Sequence changes in a minibinder against an Mrr domain-containing protein from Thermoprotei

The starting design was an 84-residue helical minibinder, modelled against a type IV restriction endonuclease Mrr domain-containing protein from Thermoprotei, or possibly one domain of it. All structures and outcomes were computed, with the effect of each change inferred from a predicted interface rather than measured.

Target: MIGELLNEVLRELEKLGFRVTCGAKLRGASGYEHVFEALIEEPERGTVAVIKASERVGTEHVLPLLAHRIDLRVQEVVIARYVEREAKQLLEAAGMRIVKVNTTTKASDVAKLLCEMLKGRERLNSDGL

Starting design: MIEELRSIFEIFAAILEGGDYDEEELIEELQEAFSELGLNFTEDALRLLVKLAKKNKDGFRQLMGILGGILEALEKEEEKEEEQ

Co-folded model of the target and the binder:
């Protein structure tokens, strides 16, 4: 369900000019290998974002996601159906982008939102840790 | 950077051990350390983060492992630059 929406979003992002990789792995500064549902690249800029997709994001997810944010210097986008208020507060404070979706959400709308988010962020990856 | 990450590591380690430290002082130190890493938590957000660290030991261990790994990598890189 969330995975089907994500696949459609990725296809829409390809139409908008991004290169997408499903099931990406990135090694952080710690040496740990982090797994994401998707990696998003622009032809001239390289990696511009990674995507985590989950039906529910609760407080139990905050510490692992913060670890990803500290260890990697890429924009992290979380796509989820249910997001607990406190988890959203902490993850956004950590610089992550959260896209809440539901059963009526169109993949093209999500892809357009991500496109605007990513194409307007020229210095995103250079200003991190 | 190394000093800020080490401070965060030590503060979280103190929280895990259940030490006698003044929690408000830890929050202020944690806020400053994160701010220098570009993470601008409010005090209320940090109180919540500390509460989560006390309750979710598996997630906390993962965070501590990554912080330790980053510190080790940065110290190794610093030694390499000094030798060159």
């Amino acid at each position: 369900m969330i995975g089907e929406l994500l696949n459609e979003v990725l296809r829409e992002l390809e139409k908008l000019g991004f290169r997408v990789t499903c099931g990406a792995k990135l090694r952080g500064a710690s040496g740990y290998e982090h797994v994401f549902e998707a990696l998003i690249e622009e032809p001239e800029r390289g990696t511009v974002a990674v995507i985590k997709a989950s039906e529910r994001v609760g407080t139990e997810h905050v510490l692992p996601l913060l670890a990803h944010r500290i260890d990697l210097r890429v924009q992290e986008v979380v796509i989820a159906r249910y997001v607990e208020r406190e988890a959203k507060q902490l993850l956004e404070a950590a610089g992550m982008r959260i896209v809440k979706v539901n059963t009526t959400t169109k993949a093209s709308d999500v892809a357009k939102l991500l496109c605007e988010m990513l194409k307007g962020r020229e210095r995103l990856n250079s200003d991190g840790l | 950077m190394i000093e800020e990450l080490r401070s965060i590591f030590e503060i979280f380690a103190a929280i895990l051990e259940g030490g006698d430290y003044d929690e408000e002082e830890l929050i202020e130190e944690l806020q400053e350390a994160f701010s220098e890493l570009g993470l601008n938590f409010t005090e209320d957000a940090l109180r919540l983060l500390v509460k989560l660290a006390k309750k979710n030991k598996d997630g906390f261990r993962q965070l501590m492992g990554i912080l330790g790994g980053i510190l080790e990598a940065l110290e190794k890189e610093e030694e390499k630059e000094e030798e060159q």

The binder lay across two target helices. Its loop residues Leu39 and Phe41 covered target Ala94 and, respectively, Arg69 and Ala93. Leu48, Leu49 and Leu52 of helix 3 met a largely nonpolar patch around target Val62, Leu63, Leu66 and Leu90, and binder Asn56 hydrogen-bonded to the backbone of target Glu60. Helix 4 ran past target Pro64, Ala67, Ile70 and Asp71 toward Ser30 and Tyr32. Each trial modified, and was compared with, the best design so far, called the reference.

Trial 1. L37M/G69R replaced a helix 2 leucine with no steady target contact and a helix 4 glycine that grazed target Ala29 and Ser30. Predicted binding was essentially unchanged, and the starting design remained the reference. Arg69 lay against target Ser30 and Tyr32, and Met37 brushed target Ile70. These peripheral contacts apparently added little.

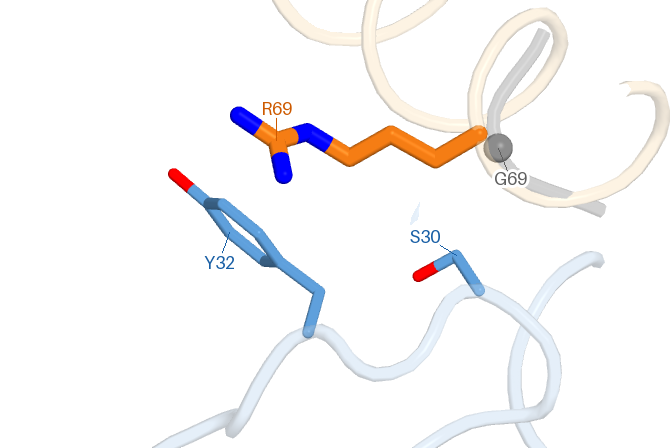
G69R beside target Ser30 and Tyr32, with the old side chain gray, the new one orange and target residues blue. The close-ups each come from a single predicted structure, whose polar contacts are dashed; a bond that most other predictions lack is treated as absent in the text.

Trial 2. L37A/F41M shortened Leu37 and replaced the loop ring resting on target Ala93 and Ala94. Computed binding went down, and the pair was dropped. Met41 kept both contacts, while Ala37 gained a backbone hydrogen bond to target Arg73. The contacts do not explain the decline.

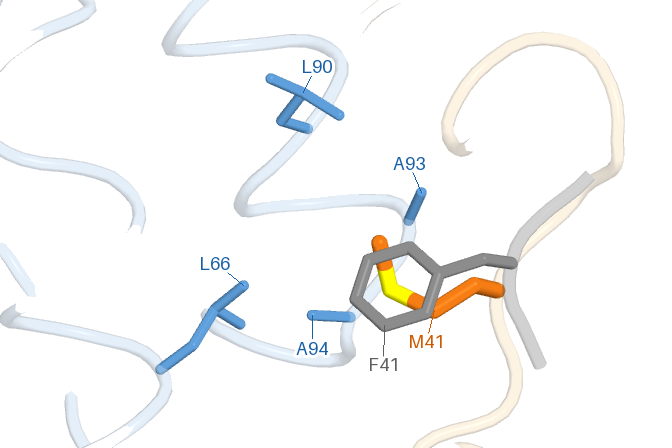
F41M near target Leu66, Leu90, Ala93 and Ala94.

Trial 3. L52N/L63V altered a helix 3 leucine seated on target Thr59, Val62 and Leu90, and a helix 4 leucine on target Ala67. The pair was expected to reduce affinity and was not kept. Asn52 left that patch for target Glu60, Val63 touched target Leu63 instead of Ala67, and binder Leu49 lost target Leu66. Smaller side chains, one of them polar, probably covered the hydrophobic surface less well.

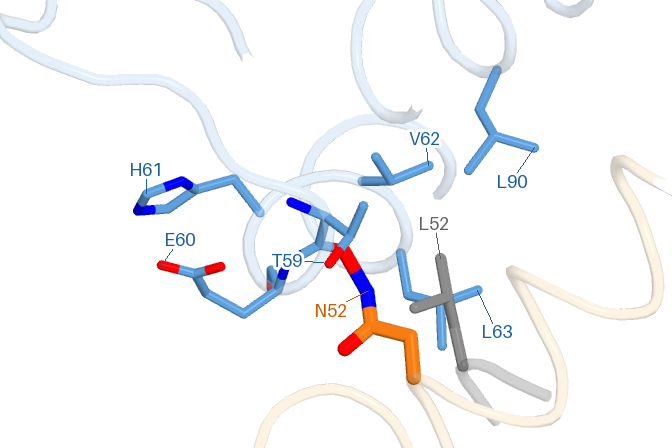
L52N among target Thr59, Glu60, Val62 and Leu90.

Trial 4. G59I/I66F changed two helix 4 residues: Gly59, just within reach of target Leu63 and Pro64, and Ile66, which contacted target Tyr32, Ala67 and Asp71. Predicted affinity decreased, so the reference stood. Ile59 reached target Glu60 and Leu63, but Phe66 retained only Ala67. Either addition may have been too bulky for a closely approaching helix.

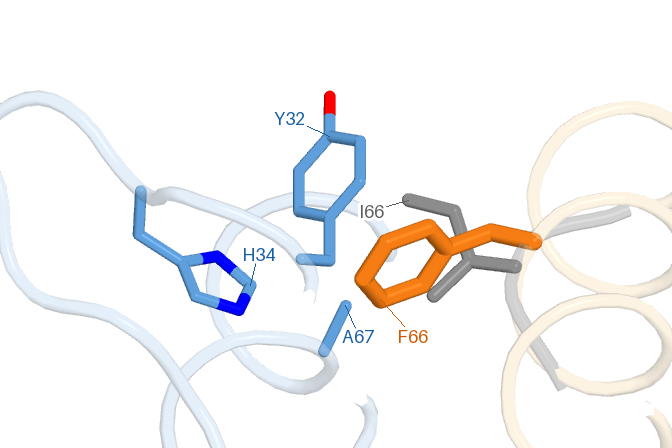
I66F near target Tyr32, His34 and Ala67, with the old binder laid onto the new pose.

Trial 5. L49Q/I66N placed amides at Leu49, which lay on target Leu63 and Leu66, and at Ile66, over target Ala67. Computed binding fell sharply, and both were discarded. The complex could not be modelled reliably. Burying polar groups without hydrogen-bond partners is costly, which may explain the loss.

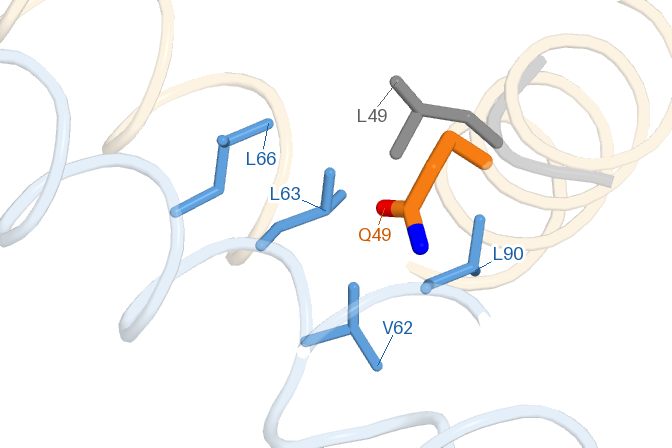
L49Q near target Val62, Leu63, Leu66 and Leu90, with the variant laid onto the earlier design's pose.

Trial 6. L48F/A53G modified helix 3, where Leu48 met target Glu86 and Leu90 and Ala53 skimmed target Leu63. Predicted affinity stayed about level, and neither was adopted. Phe48 kept both partners and added target Ala87, while binder Ile66 exchanged target Ala67 for Ser30. This edge of the patch seemed to have room for a nonpolar ring.

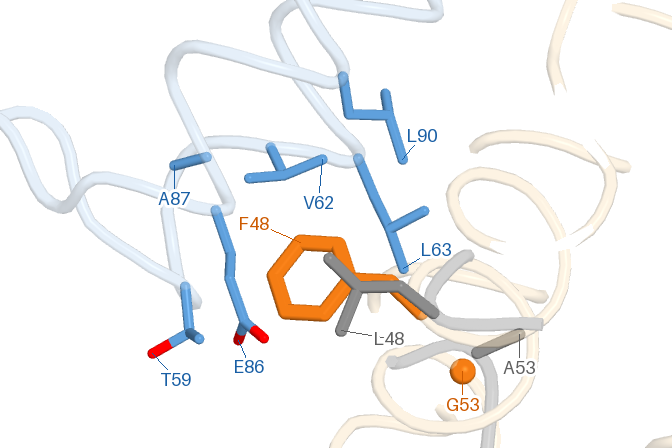
L48F/A53G near target Leu63, Glu86, Ala87 and Leu90.

Trial 7. L37S/L48Y put serine at the noncontacting Leu37 and tyrosine at Leu48, beside target Glu86 and Leu90. Predicted binding was reduced, and the reference was retained. No dependable pose emerged. Since phenylalanine had been tolerated at 48, the added hydroxyl may have fitted poorly, or Ser37 may have loosened the binder's own fold.

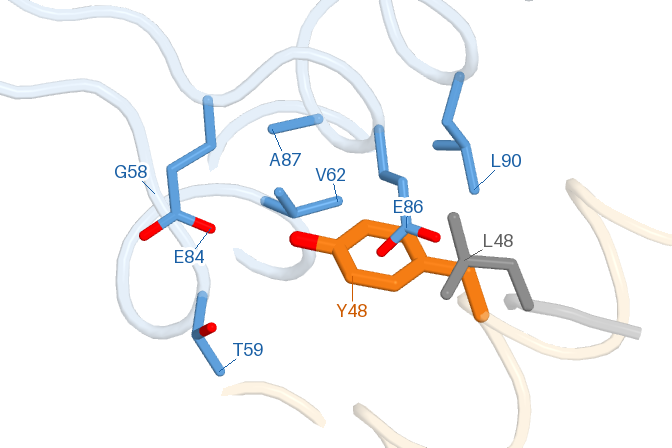
L48Y near target Val62, Glu86, Ala87 and Leu90.

Trial 8. L37R/F41P introduced a charge at Leu37 and removed the ring covering target Ala93 and Ala94. The changes were expected to reduce affinity greatly and were set aside. The binder's placement was uncertain. Proline could have distorted the loop and uncovered the alanines, although Arg37 may also have contributed.

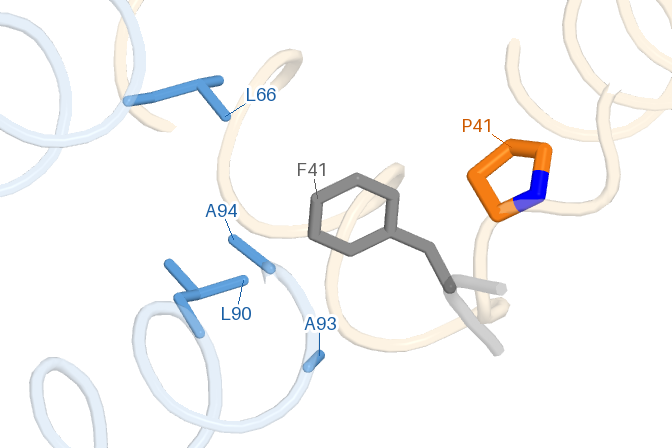
F41P near target Leu90, Ala93 and Ala94, with the variant laid onto the earlier design's pose.

Trial 9. L52R/A73L replaced the leucine on target Thr59, Val62 and Leu90, and a helix 4 alanine marginally touching target Ala29. Computed binding went down, leaving the reference in place. The pose shifted: Arg52 kept Thr59 and formed a salt bridge with target Glu86, and Leu73 met target Tyr32. Binder Leu49 and Leu63 lost target Leu66 and Ala67, respectively. As with Asn52, new contacts apparently did not compensate for leaving Val62 and Leu90.

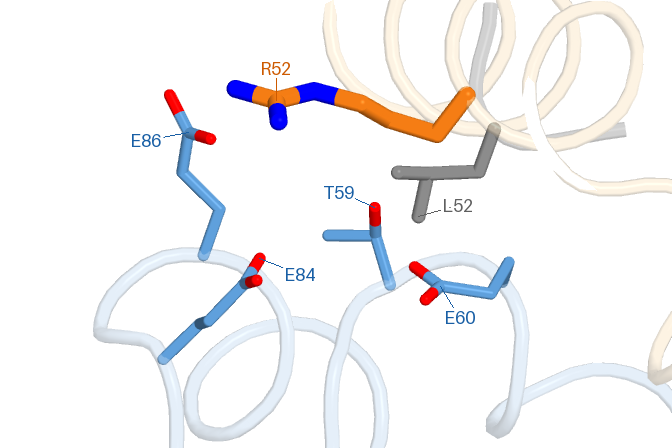
L52R near target Thr59 and Glu86, with the old binder laid onto the new pose.

Trial 10. F41L/G69V exchanged the ring on target Ala93 and Ala94 and the glycine near target Ala29 and Ser30. Predicted affinity decreased, and the pair was not carried forward. Leu41 still met both alanines and Val69 reached target Tyr32, but binder Leu52 lost target Val62 and binder Leu63 lost target Ala67. The binder may have been less evenly seated.

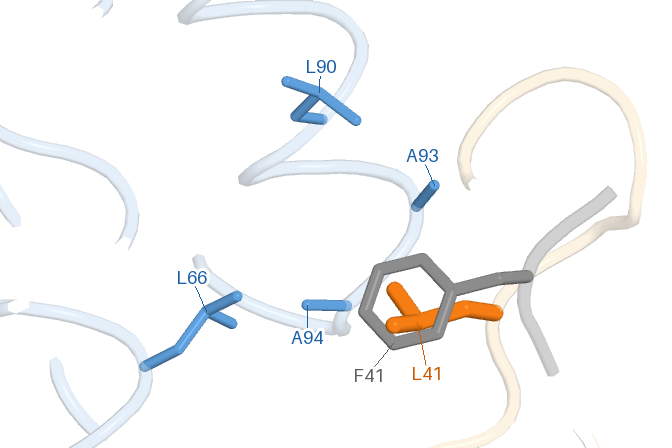
F41L near target Leu66, Leu90, Ala93 and Ala94.

Trial 11. F34L/F41W changed a helix 2 ring that glanced off target Ile70, along with the loop ring on target Ala93 and Ala94. Predicted binding was reduced, and neither was retained. Leu34 made no steady contact. Trp41 extended to target Leu66 and Leu90, while binder Leu49 lost Leu66, suggesting that the larger ring displaced existing packing.

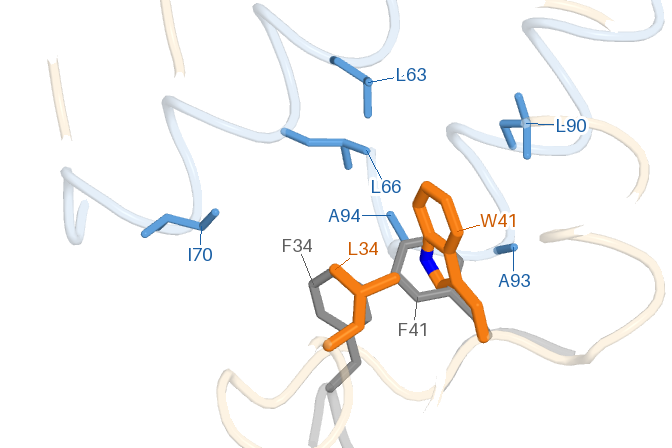
F34L/F41W near target Leu66, Ile70, Leu90, Ala93 and Ala94.

Trial 12. F34Y/G59V altered Phe34, at the fringe of target Ile70, and Gly59, close to target Leu63 and Pro64. Predicted affinity decreased steeply, and the reference stood. No trustworthy pose was obtained. Like isoleucine, valine at 59 may have crowded the target helix, but a hydroxyl at 34 could equally have disturbed the binder's core.

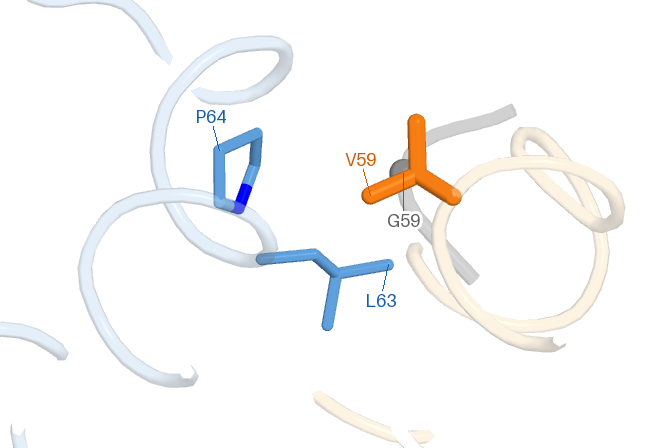
G59V beside target Leu63 and Pro64.

Trial 13. L37F/I66F placed rings at Leu37, which lacked a steady target partner, and Ile66, on target Tyr32, Ala67 and Asp71. Computed binding declined, and the pair was dropped. Phe37 found no partner either, and Phe66 touched Tyr32 and Ala67 but not Asp71. Together with trial 4, this suggested limited room at binder position 66.

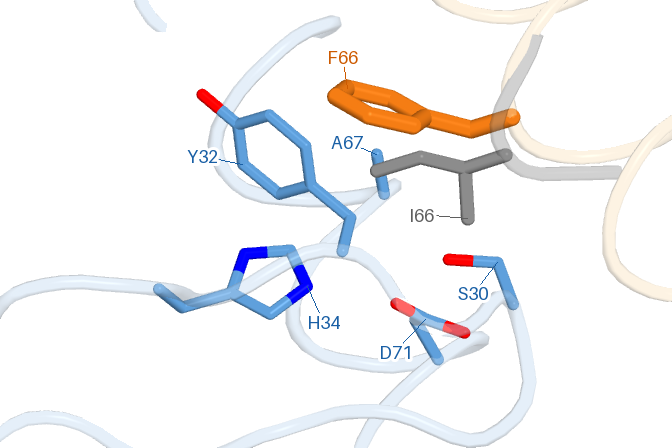
I66F near target Tyr32, Ala67 and Asp71.

Trial 14. L5R/G69A changed a helix 1 leucine grazing target Ile70 and the glycine by target Ala29 and Ser30. Predicted binding was about the same, so the reference was kept. Neither new residue held a steady contact, consistent with minor roles at the interface. Binder Gln62 lost target Pro64, as in several weaker variants, so that contact alone seemed to matter little.

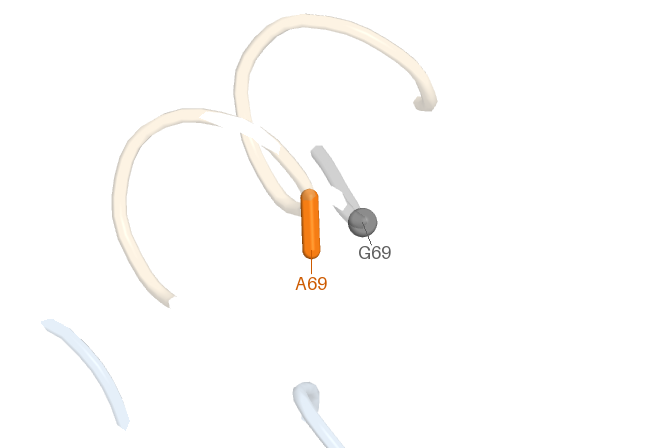
G69A, with the old binder laid onto the new pose and no target residue close enough to be drawn.

Trial 15. G65D/I66V changed neighbors on helix 4: Gly65, which only brushed target Tyr32, and Ile66, on target Tyr32, Ala67 and Asp71. Predicted affinity increased greatly, and this variant became the reference. Asp65 now packed against Tyr32, while Val66 kept Ala67 and Asp71. The smaller, still nonpolar valine may have fitted more comfortably, and replacing glycine may have steadied the helix. The two effects were not separated.

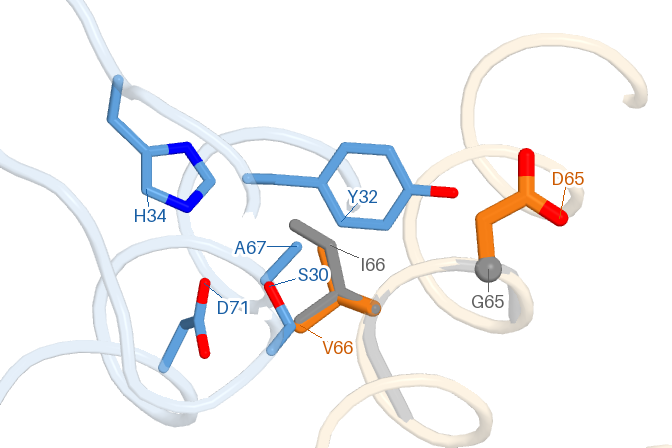
G65D/I66V near target Tyr32, Ala67 and Asp71.

Trial 16. Q62Y/I70M, added to G65D/I66V, replaced Gln62, on target Pro64, and Ile70, which in this reference met target Ala29, Ser30, Ile70 and Asp71. Predicted binding was improved, and both were kept. Tyr62 hydrogen-bonded to target His34 and His68 and packed against both, as well as Pro64 and Ala67. Met70 preserved its predecessor's contacts. Tyrosine's ring and hydroxyl plausibly suited the histidine pair, though its contribution was not isolated.

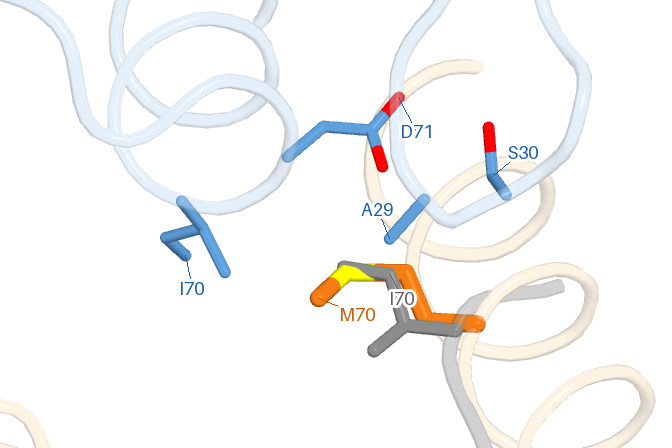
I70M near target Ala29, Ser30, Ile70 and Asp71.

The best design overall carried Q62Y/G65D/I66V/I70M, all on helix 4. Its interface was modelled with confidence, and its predicted binding far exceeded that of the starting design.

Final design: MIEELRSIFEIFAAILEGGDYDEEELIEELQEAFSELGLNFTEDALRLLVKLAKKNKDGFRYLMDVLGGMLEALEKEEEKEEEQ

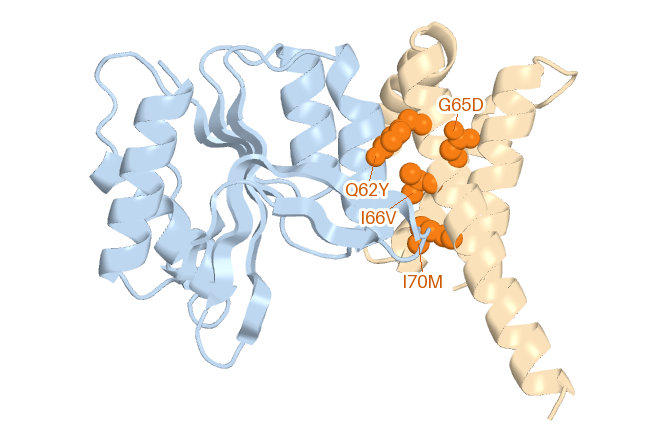
The final complex, with the target pale blue, the binder pale orange and side chains differing from the start as orange spheres.

For this target, the predictions favored a hydrophobic center: binder Leu49 and Leu52 over target Val62, Leu63, Leu66 and Leu90, leucine or phenylalanine at 48, and Phe41 over target Ala93 and Ala94. On helix 4, they favored a small nonpolar residue at 66 beside target Ala67, paired with Asp65 against target Tyr32. They also favored Tyr62 at target His34 and His68, paired with Met70 near target Ser30 and Ile70. Variants fared worse when they carried polar residues at binder positions 49 or 52, tyrosine at 48, phenylalanine or asparagine at 66, branched side chains at 59, or any tested replacement of Phe34 or Phe41. Because changes always came in pairs, these preferences remain inferences.